Mutating an antibody Fv against a phosphate ABC transporter substrate-binding protein

The target is the phosphate ABC transporter substrate-binding protein from Nitrosomonadales: MMKLKLKLLSALLALVIGEAHAENVVVIGHAGLSKLNANTVQRIFTGKIIEIDGMHVTAVNHKAGALRDRFLQHYLNQKDDKYTAYWTVRRFIGKGIPPKELSSAAEVINFVQTTPGAIGYIDENELKPDLNVVSR

The starting Fv, with its heavy chain (HC) and light chain (LC) each numbered sequentially: VH: EVQLVQSGAEVKKPGASVKVSCKASGYNSTAYLTHWVRQAPGQGLEWIGYIVMALNFQTYARKFQGRVTMTADTSTSTVYMELSSLRSEDTAVYYCARLYMIGQGDDNYWGQGTLVTVSS VL: DVQVTQSPSSLSASVGDRVTITCRSSQSLLYSGGINLLSWYLHKPGKAPQLLIYEASNRASGVPDRFSGSGSGTDFTLTISSLQPEDFATYYCQQSLDGTITFGQGTKVEIK

Predicted starting complex, target first:
């Protein structure tokens, strides 16, 4: 009786731990960029905010893929087709150009660390101690 | 391969409406502009407007405001252009197209065209 | 609305001739970053239009080197350096400023 309950609890705990290993998105910014709430991140990545505290902000995206989908779901509550369509129209009517697309966490980290006002996102598994996390 | 395939030719009487379809394949058409352009016999190219499937968002040229309606079916990747109150001057070949857009290079894909004839 | 006007409306030329077509816009087509939102198309009867030039001066993929575009702001030129038999067609300029599209009235290039 007790050994069976411990096995069921251990299996249940392993399932919970396995689900807790789901990849998380972190938003990183250039050194000196302040913490940002989710609404501000959303507005930056939709081109509605182009400046924070007198500094021009430059957002970068990943190319289409799972990390980008998680970012868009968490911060914009939108799928990639709607986000892409939003920028397609905005570009065509002259209201801005979508954030540049980069192919890897290494490229995003390098861009963010070398470009004043830059903001991007990475998988939490790619996080390093020297990165400025501005939103989680 | 990117393709835009349009519905077949139509013959209509003055005052009627016509609905032309354009099915996209080979790319995710839901996120991009689908333009409609026509050419009447002996005339130049004339832009009608565009639709963006994912947003259900349309823009029409001033000349066609009030007579044109563009709709989409995302499940079939198909857009529709309906022109109402037809007159003989609406006789034309109607094209759907994905045209050049700033920052996306030279993307340029056209449907095969749909002849709409308006005659009494 | 932005208007674009082509000149000439038609011309006659022989194979090997240099052909120049102009397009004038009612307002500047210069966009951010020095980019002019002006395209050139070739159109033959029974075929869909073909993009030749985008952003005033960039040749589209697969377009021969004899086609070139130039100009900025309100005045633009398409040049065919040595006309070939397949180049007899109607040519259109097209603006795409501010979320609208306007085509020029066309220039018909005919064999002499």
């Amino acid at each position: 009786m007790m050994k069976l309950k411990l096995k069921l609890l251990s299996a249940l705990l392993a399932l919970v731990i396995g689900e807790a290993h789901a990849e998380n998105v972190v938003v990183i910014g250039h050194a000196g960029l302040s913490k940002l709430n989710a609404n501000t991140v959303q507005r930056i990545f939709t081109g509605k905010i182009i400046e924070i505290d007198g500094m021009h902000v430059t957002a970068v995206n990943h190319k289409a893929g799972a990390l980008r989908d998680r970012f868009l779901q968490h911060y914009l509550n939108q799928k990639d087709d709607k986000y892409t369509a939003y920028w397609t129209v905005r570009r065509f009517i002259g209201k801005g150009i979508p954030p540049k697309e980069l192919s890897s966490a290494a490229e995003v980290i390098n861009f963010v660390q070398t470009t004043p006002g830059a903001i991007g996102y990475i998988d939490e598994n790619e996080l390093k101690p020297d990165l400025n996390v501005v939103s989680r | 391969e990117v393709q835009l395939v349009q519905s077949g030719a139509e013959v209509k009487k003055p005052g009627a409406s016509v609905k032309v379809s354009c099915k996209a394949s080979g790319y995710n058409s839901t996120a991009y502009l689908t333009h409609w352009v026509r050419q009447a016999p002996g005339q130049g190219l004339e832009w009608i407007g565009y639709i963006v499937m994912a947003l259900n968002f349309q823009t029409y040229a001033r000349k066609f405001q009030g007579r044109v309606t563009m709709t989409a079916d995302t499940s079939t990747s198909t857009v529709y252009m309906e022109l109402s109150s037809l007159r003989s001057e609406d006789t034309a070949v109607y094209y759907c197209a994905r045209l050049y857009m700033i920052g996306q290079g030279d993307d340029n894909y056209w449907g095969q065209g749909t002849l709409v004839t308006v005659s009494s | 609305d932005v208007q674009v006007t082509q000149s000439p409306s038609s011309l006659s030329a022989s194979v090997g001739d240099r052909v120049t077509i102009t397009c004038r816009s009612s307002q500047s087509l210069l966009y951010s970053g020095g980019i002019n939102l002006l395209s050139w198309y070739l159109h033959k009867p029974g075929k869909a239009p073909q993009l030749l030039i985008y952003e005033a001066s960039n040749r589209a993929s697969g377009v021969p080197d004899r086609f070139s575009g130039s100009g900025s702001g309100t005045d633009f030129t398409l040049t065919i350096s040595s006309l070939q038999p397949e180049d007899f067609a109607t040519y259109y300029c097209q603006q795409s400023l501010d979320g609208t599209i306007t085509f020029g009235q066309g220039t018909k290039v005919e064999i002499k």

Every structure and outcome described here is predicted by computation, and none is measured.

1. The mutation HC V52->W, in CDR-H2, ranks far lower than the starting design. Valine rests against A85 and V89 on a target helix, whereas the tryptophan design yields no reliable model of the complex. The large ring probably cannot fit so close to the helix. The starting design remains the current lead.

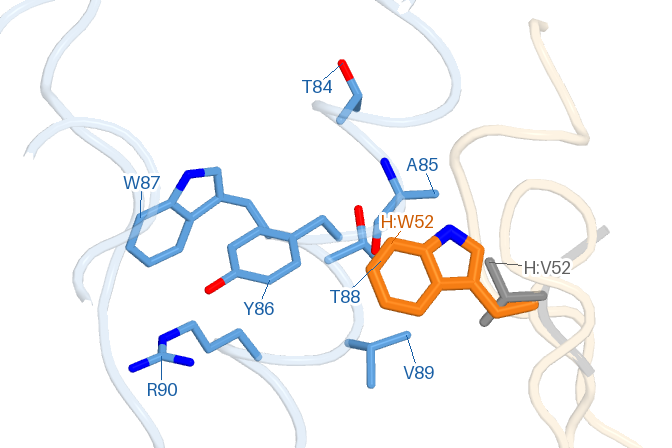
HC V52->W laid onto the earlier pose near target A85, T88 and V89, with the old side chain gray, the new one orange and target residues blue. Here and below, any dashes link polar atoms that lie close in one sampled model; a bond that most other predictions lack is treated as absent in the text.

2. Pairing HC A54->W in CDR-H2 with LC D98->M in CDR-L3 is predicted to be very harmful. In the current lead, HC A54 meets target D81, and LC D98 grazes target F92 and I93. The mutant's placement is uncertain. Crowding by tryptophan is plausible, but either mutation could be responsible.

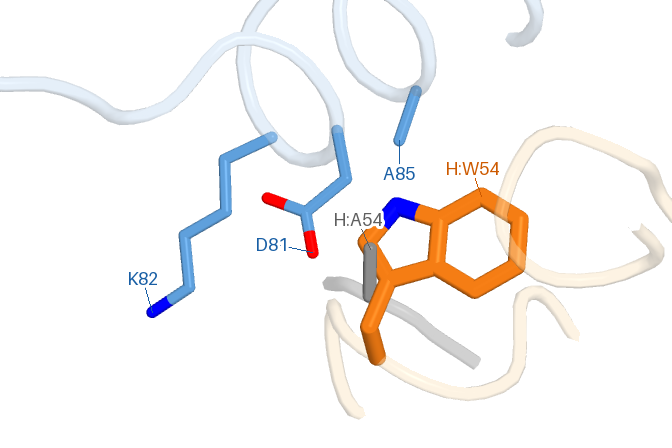
HC A54->W beside target D81, K82 and A85.

3. With HC Y50->R in CDR-H2 and LC Y31->F in CDR-L1, the design comes out far behind in the prediction. The original tyrosines contact target F92 and G94, respectively, and no dependable pose emerges for their replacements. Trading an aromatic neighbor of target F92 for a charge may be costly, though the lost LC hydroxyl could also matter.

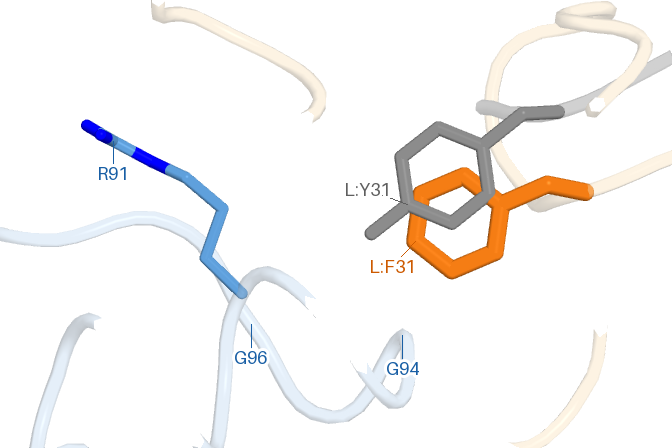
LC Y31->F with target R91, G94 and G96.

4. LC D98->N ranks higher and becomes the current lead. Both aspartate and asparagine only brush target F92 and I93, so the contacts do not explain the gain. A neutral amide may be easier to accommodate than a charge beside these nonpolar residues.

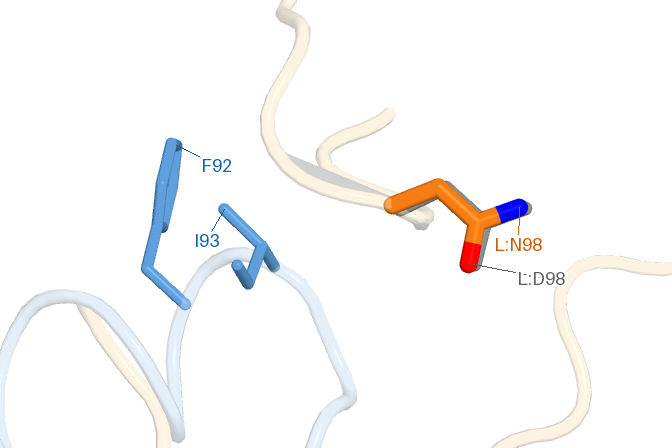
LC D98->N next to target F92 and I93.

5. For HC F57->L in CDR-H2 with LC I101->R in CDR-L3, the predicted effect is strongly negative. HC F57 lies against target V89 and LC I101 against target F92, but the mutant cannot be placed with confidence. Arginine may bring charge into a hydrophobic contact, and leucine may cover the valine less well.

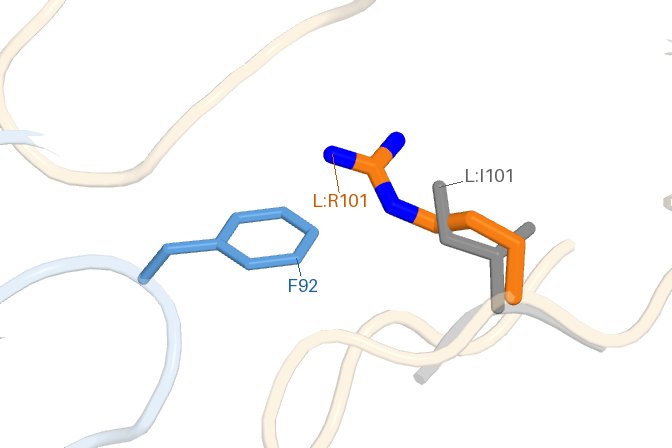
LC I101->R beside target F92.

6. HC V52->L is far inferior by the score. Valine contacts target V89 in the current lead, while leucine gives no trustworthy pose. Leucine is also hydrophobic, but longer and differently branched. Together with the tryptophan result, this suggests that the site has room only for a compact side chain.

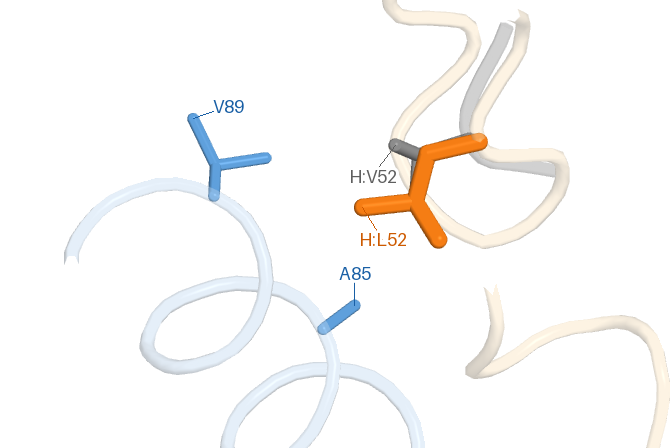
HC V52->L with target A85 and V89.

7. Combining HC Q58->A in CDR-H2 with HC M101->Q in CDR-H3 is predicted to be helpful. Methionine packs against target T88, R91 and F92. Glutamine keeps the F92 contact and hydrogen-bonds to the T88 backbone, while HC V52 regains a contact with target A85. HC position 58 has no persistent target contact in either form, so the new bond is a likely explanation, although neither mutation is tested alone. Both join the current lead.

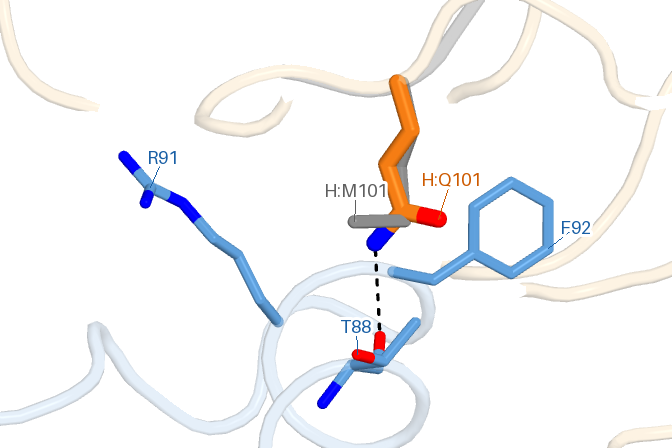
HC M101->Q among target T88, R91 and F92.

8. HC L33->P in CDR-H1 together with HC Q104->E in CDR-H3 ranks much lower. Beforehand, the leucine touches target T88 and F92, and the glutamine hydrogen-bonds to T88. Afterward, the complex is too uncertain to interpret. Proline could distort its loop, and glutamate's side chain cannot donate a hydrogen bond as glutamine's can.

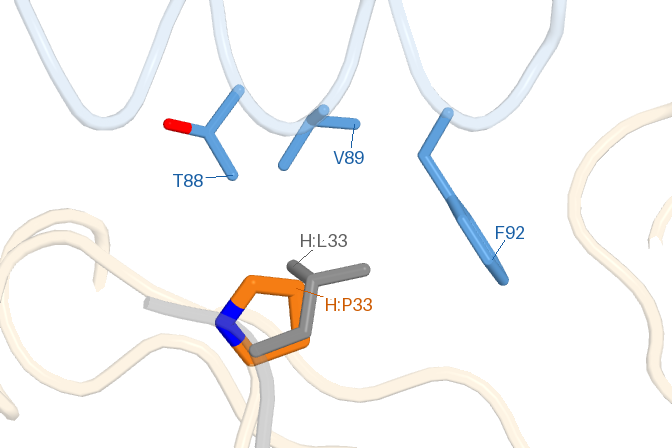
HC L33->P near target T88, V89 and F92.

9. The design carrying HC A54->S and the CDR-L3 mutation LC S96->G comes out behind in the prediction. Alanine's packing against target D81 gives way to glancing contacts with D81, K82 and A85. LC position 96 skims target F92 either way. Looser packing or a more flexible LC loop might account for the decline.

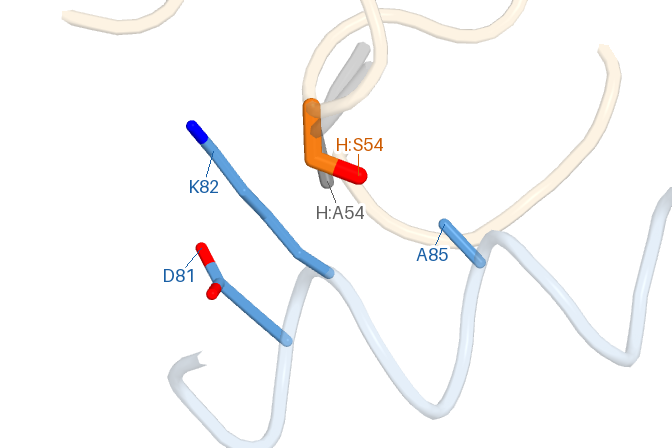
HC A54->S beside target D81, K82 and A85.

10. HC A31->R in CDR-H1 plus LC G99->M in CDR-L3 has a strongly negative predicted effect. The alanine nestles against target T84 and A85, and its backbone hydrogen-bonds to T88. The glycine shares a backbone-to-backbone hydrogen bond with target F92. No convincing pose remains, perhaps because long side chains prevent such close approaches.

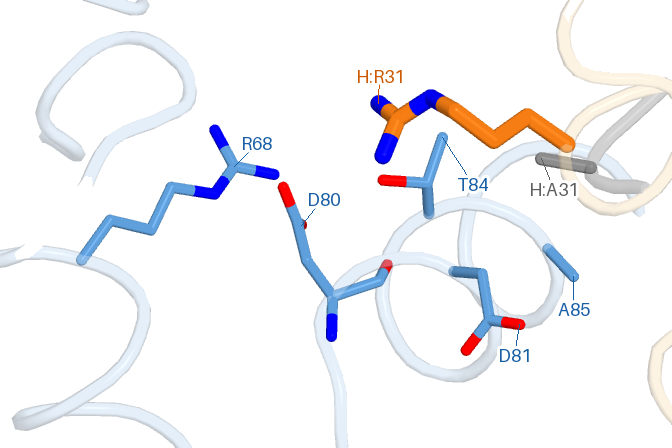
HC A31->R laid onto the earlier pose, with target R68, D80, D81, T84 and A85.

11. On its own, HC L33->W is predicted to be very harmful. Leucine fits against target T88 and F92, but with tryptophan the antibody has no well-defined position. The ring is probably too bulky for this spot, despite being largely hydrophobic.

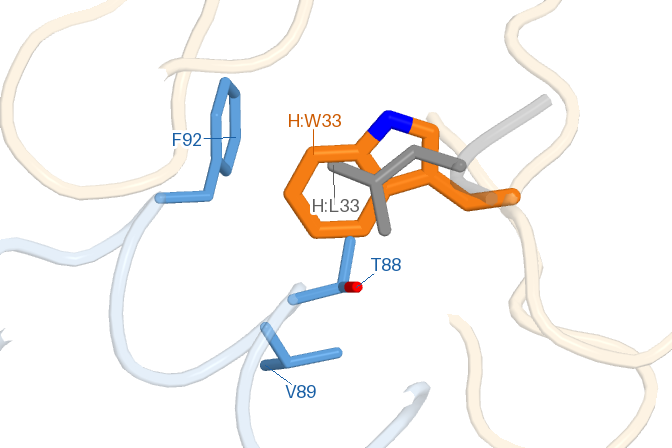
HC L33->W with target T88, V89 and F92.

12. HC A31->G with the CDR-H3 mutation HC G105->E is inferior by the score. HC G31 preserves the backbone hydrogen bond to target T88 but loses the packing against T84 and A85. HC position 105 makes no lasting target contact before or after. Alanine's methyl group seems useful, though an indirect cost from glutamate is possible.

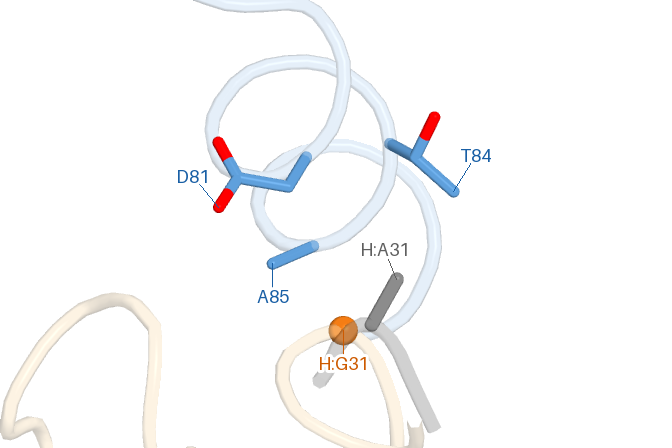
HC A31->G near target D81, T84 and A85.

13. Making HC Y50->F alongside the CDR-H3 mutation HC I102->E puts the design ahead in the prediction. Phenylalanine retains the aromatic contact with target F92 without tyrosine's hydroxyl. Where isoleucine simply leans on target R91, glutamate forms a salt bridge, plausibly a better match for that positive charge. The current lead takes on both mutations.

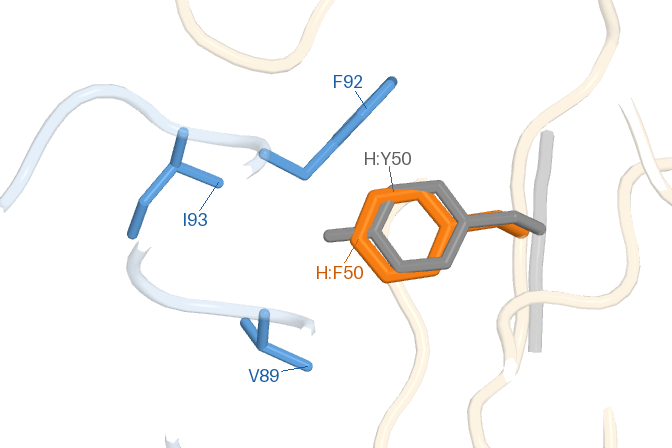
HC Y50->F beside target V89, F92 and I93.

14. HC Q101->M combined with HC E102->W ranks lower. Methionine contacts target T88, R91 and F92, while tryptophan lies against R91 and I97 and makes a backbone hydrogen bond to R91. HC G103 also gains a backbone hydrogen bond to target R91, and LC Y31 reaches target G94. These additions apparently cannot offset losing glutamine's hydrogen bond and glutamate's salt bridge.

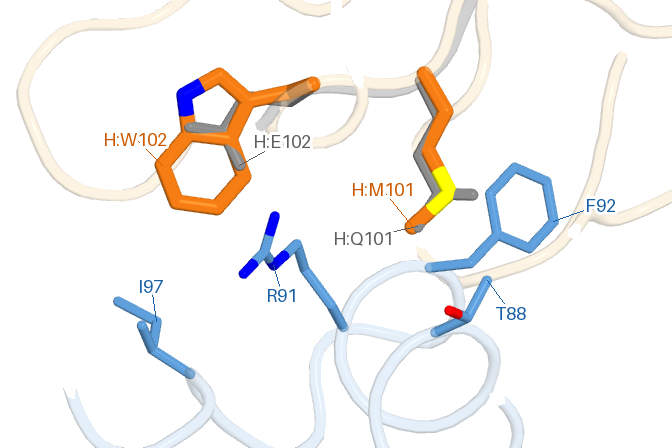
HC Q101->M and HC E102->W with target T88, R91, F92 and I97.

15. For the single reversion HC E102->I, the predicted effect is negative. The salt bridge with target R91 is replaced by simple packing. Because nothing else is mutated, this isolates a benefit from glutamate, most likely through charge pairing. Whether HC F50 also helps remains open.

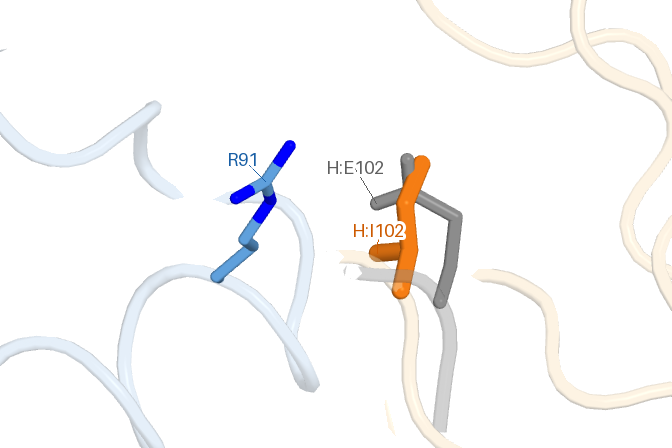
HC E102->I next to target R91.

16. HC L33->P with the CDR-L1 mutation LC L30->V falls far behind in the prediction. Proline still touches target T88 but no longer F92. HC A31 and V52 both lose target A85, and the HC A31 backbone bond to target T88 disappears. New contacts, HC L55 with target V89 and an LC Y31 hydrogen bond to the target R91 backbone, do not appear to compensate. LC position 30 has no consistent target contact in either form, making proline the likelier cause.

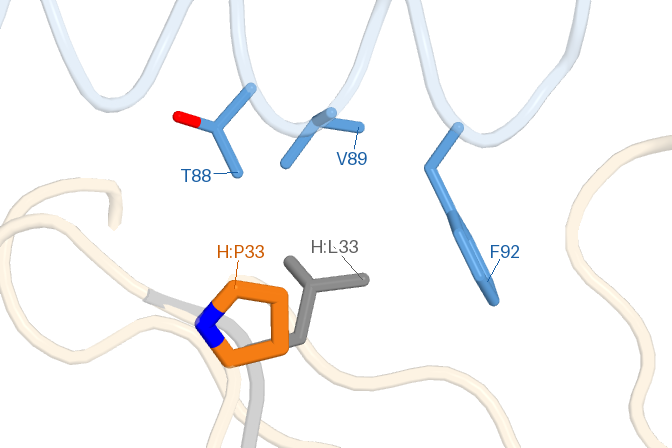
HC L33->P alongside target T88, V89 and F92.

Design 13 is the best overall, ranking far higher than the start with a confidently predicted interface. It carries HC Y50->F, HC Q58->A, HC M101->Q, HC I102->E and LC D98->N.

Its sequence is: VH: EVQLVQSGAEVKKPGASVKVSCKASGYNSTAYLTHWVRQAPGQGLEWIGFIVMALNFATYARKFQGRVTMTADTSTSTVYMELSSLRSEDTAVYYCARLYQEGQGDDNYWGQGTLVTVSS VL: DVQVTQSPSSLSASVGDRVTITCRSSQSLLYSGGINLLSWYLHKPGKAPQLLIYEASNRASGVPDRFSGSGSGTDFTLTISSLQPEDFATYYCQQSLNGTITFGQGTKVEIK

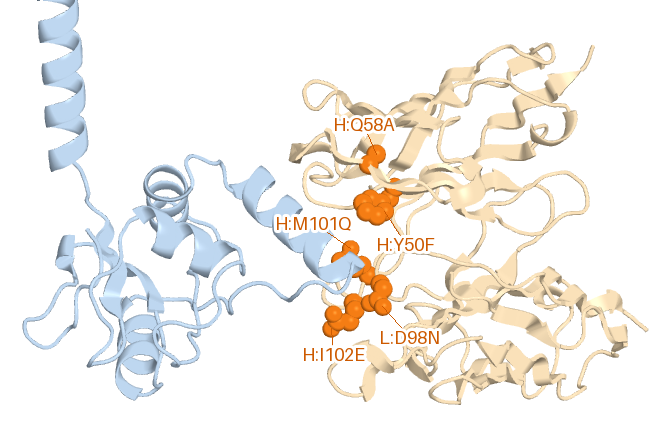
The final complex, with the target pale blue, the antibody pale orange and side chains that differ from the start as orange spheres.

Against this target, the predictions favor a binder that surrounds target F92 with aromatic and aliphatic side chains, here HC L33, H35 and F50 and LC I101, while LC G99 bonds to its backbone. Along the helix they favor close-fitting nonpolar residues: HC A31 at target T84 and A85, HC V52 at target A85 and V89, and HC A54 at target D81 and K82, with HC L55 and F57 extending the packing.

They also favor polar groups that have a specific partner. The clearest case is an acid at HC 102 facing target R91, and an amide at HC 101 bonding to the target T88 backbone is probably another. At LC 98, beside target F92 and I93, neutral asparagine is preferred to aspartate.

The predictions argue against extra bulk at HC 33 and 52 and against trading the salt bridge for nonpolar contact. With less certainty, because the mutations come in pairs, they also disfavor proline at HC 33, arginine beside target F92, glycine at HC 31, serine at HC 54, and large side chains at HC 31, HC 54 or LC 99.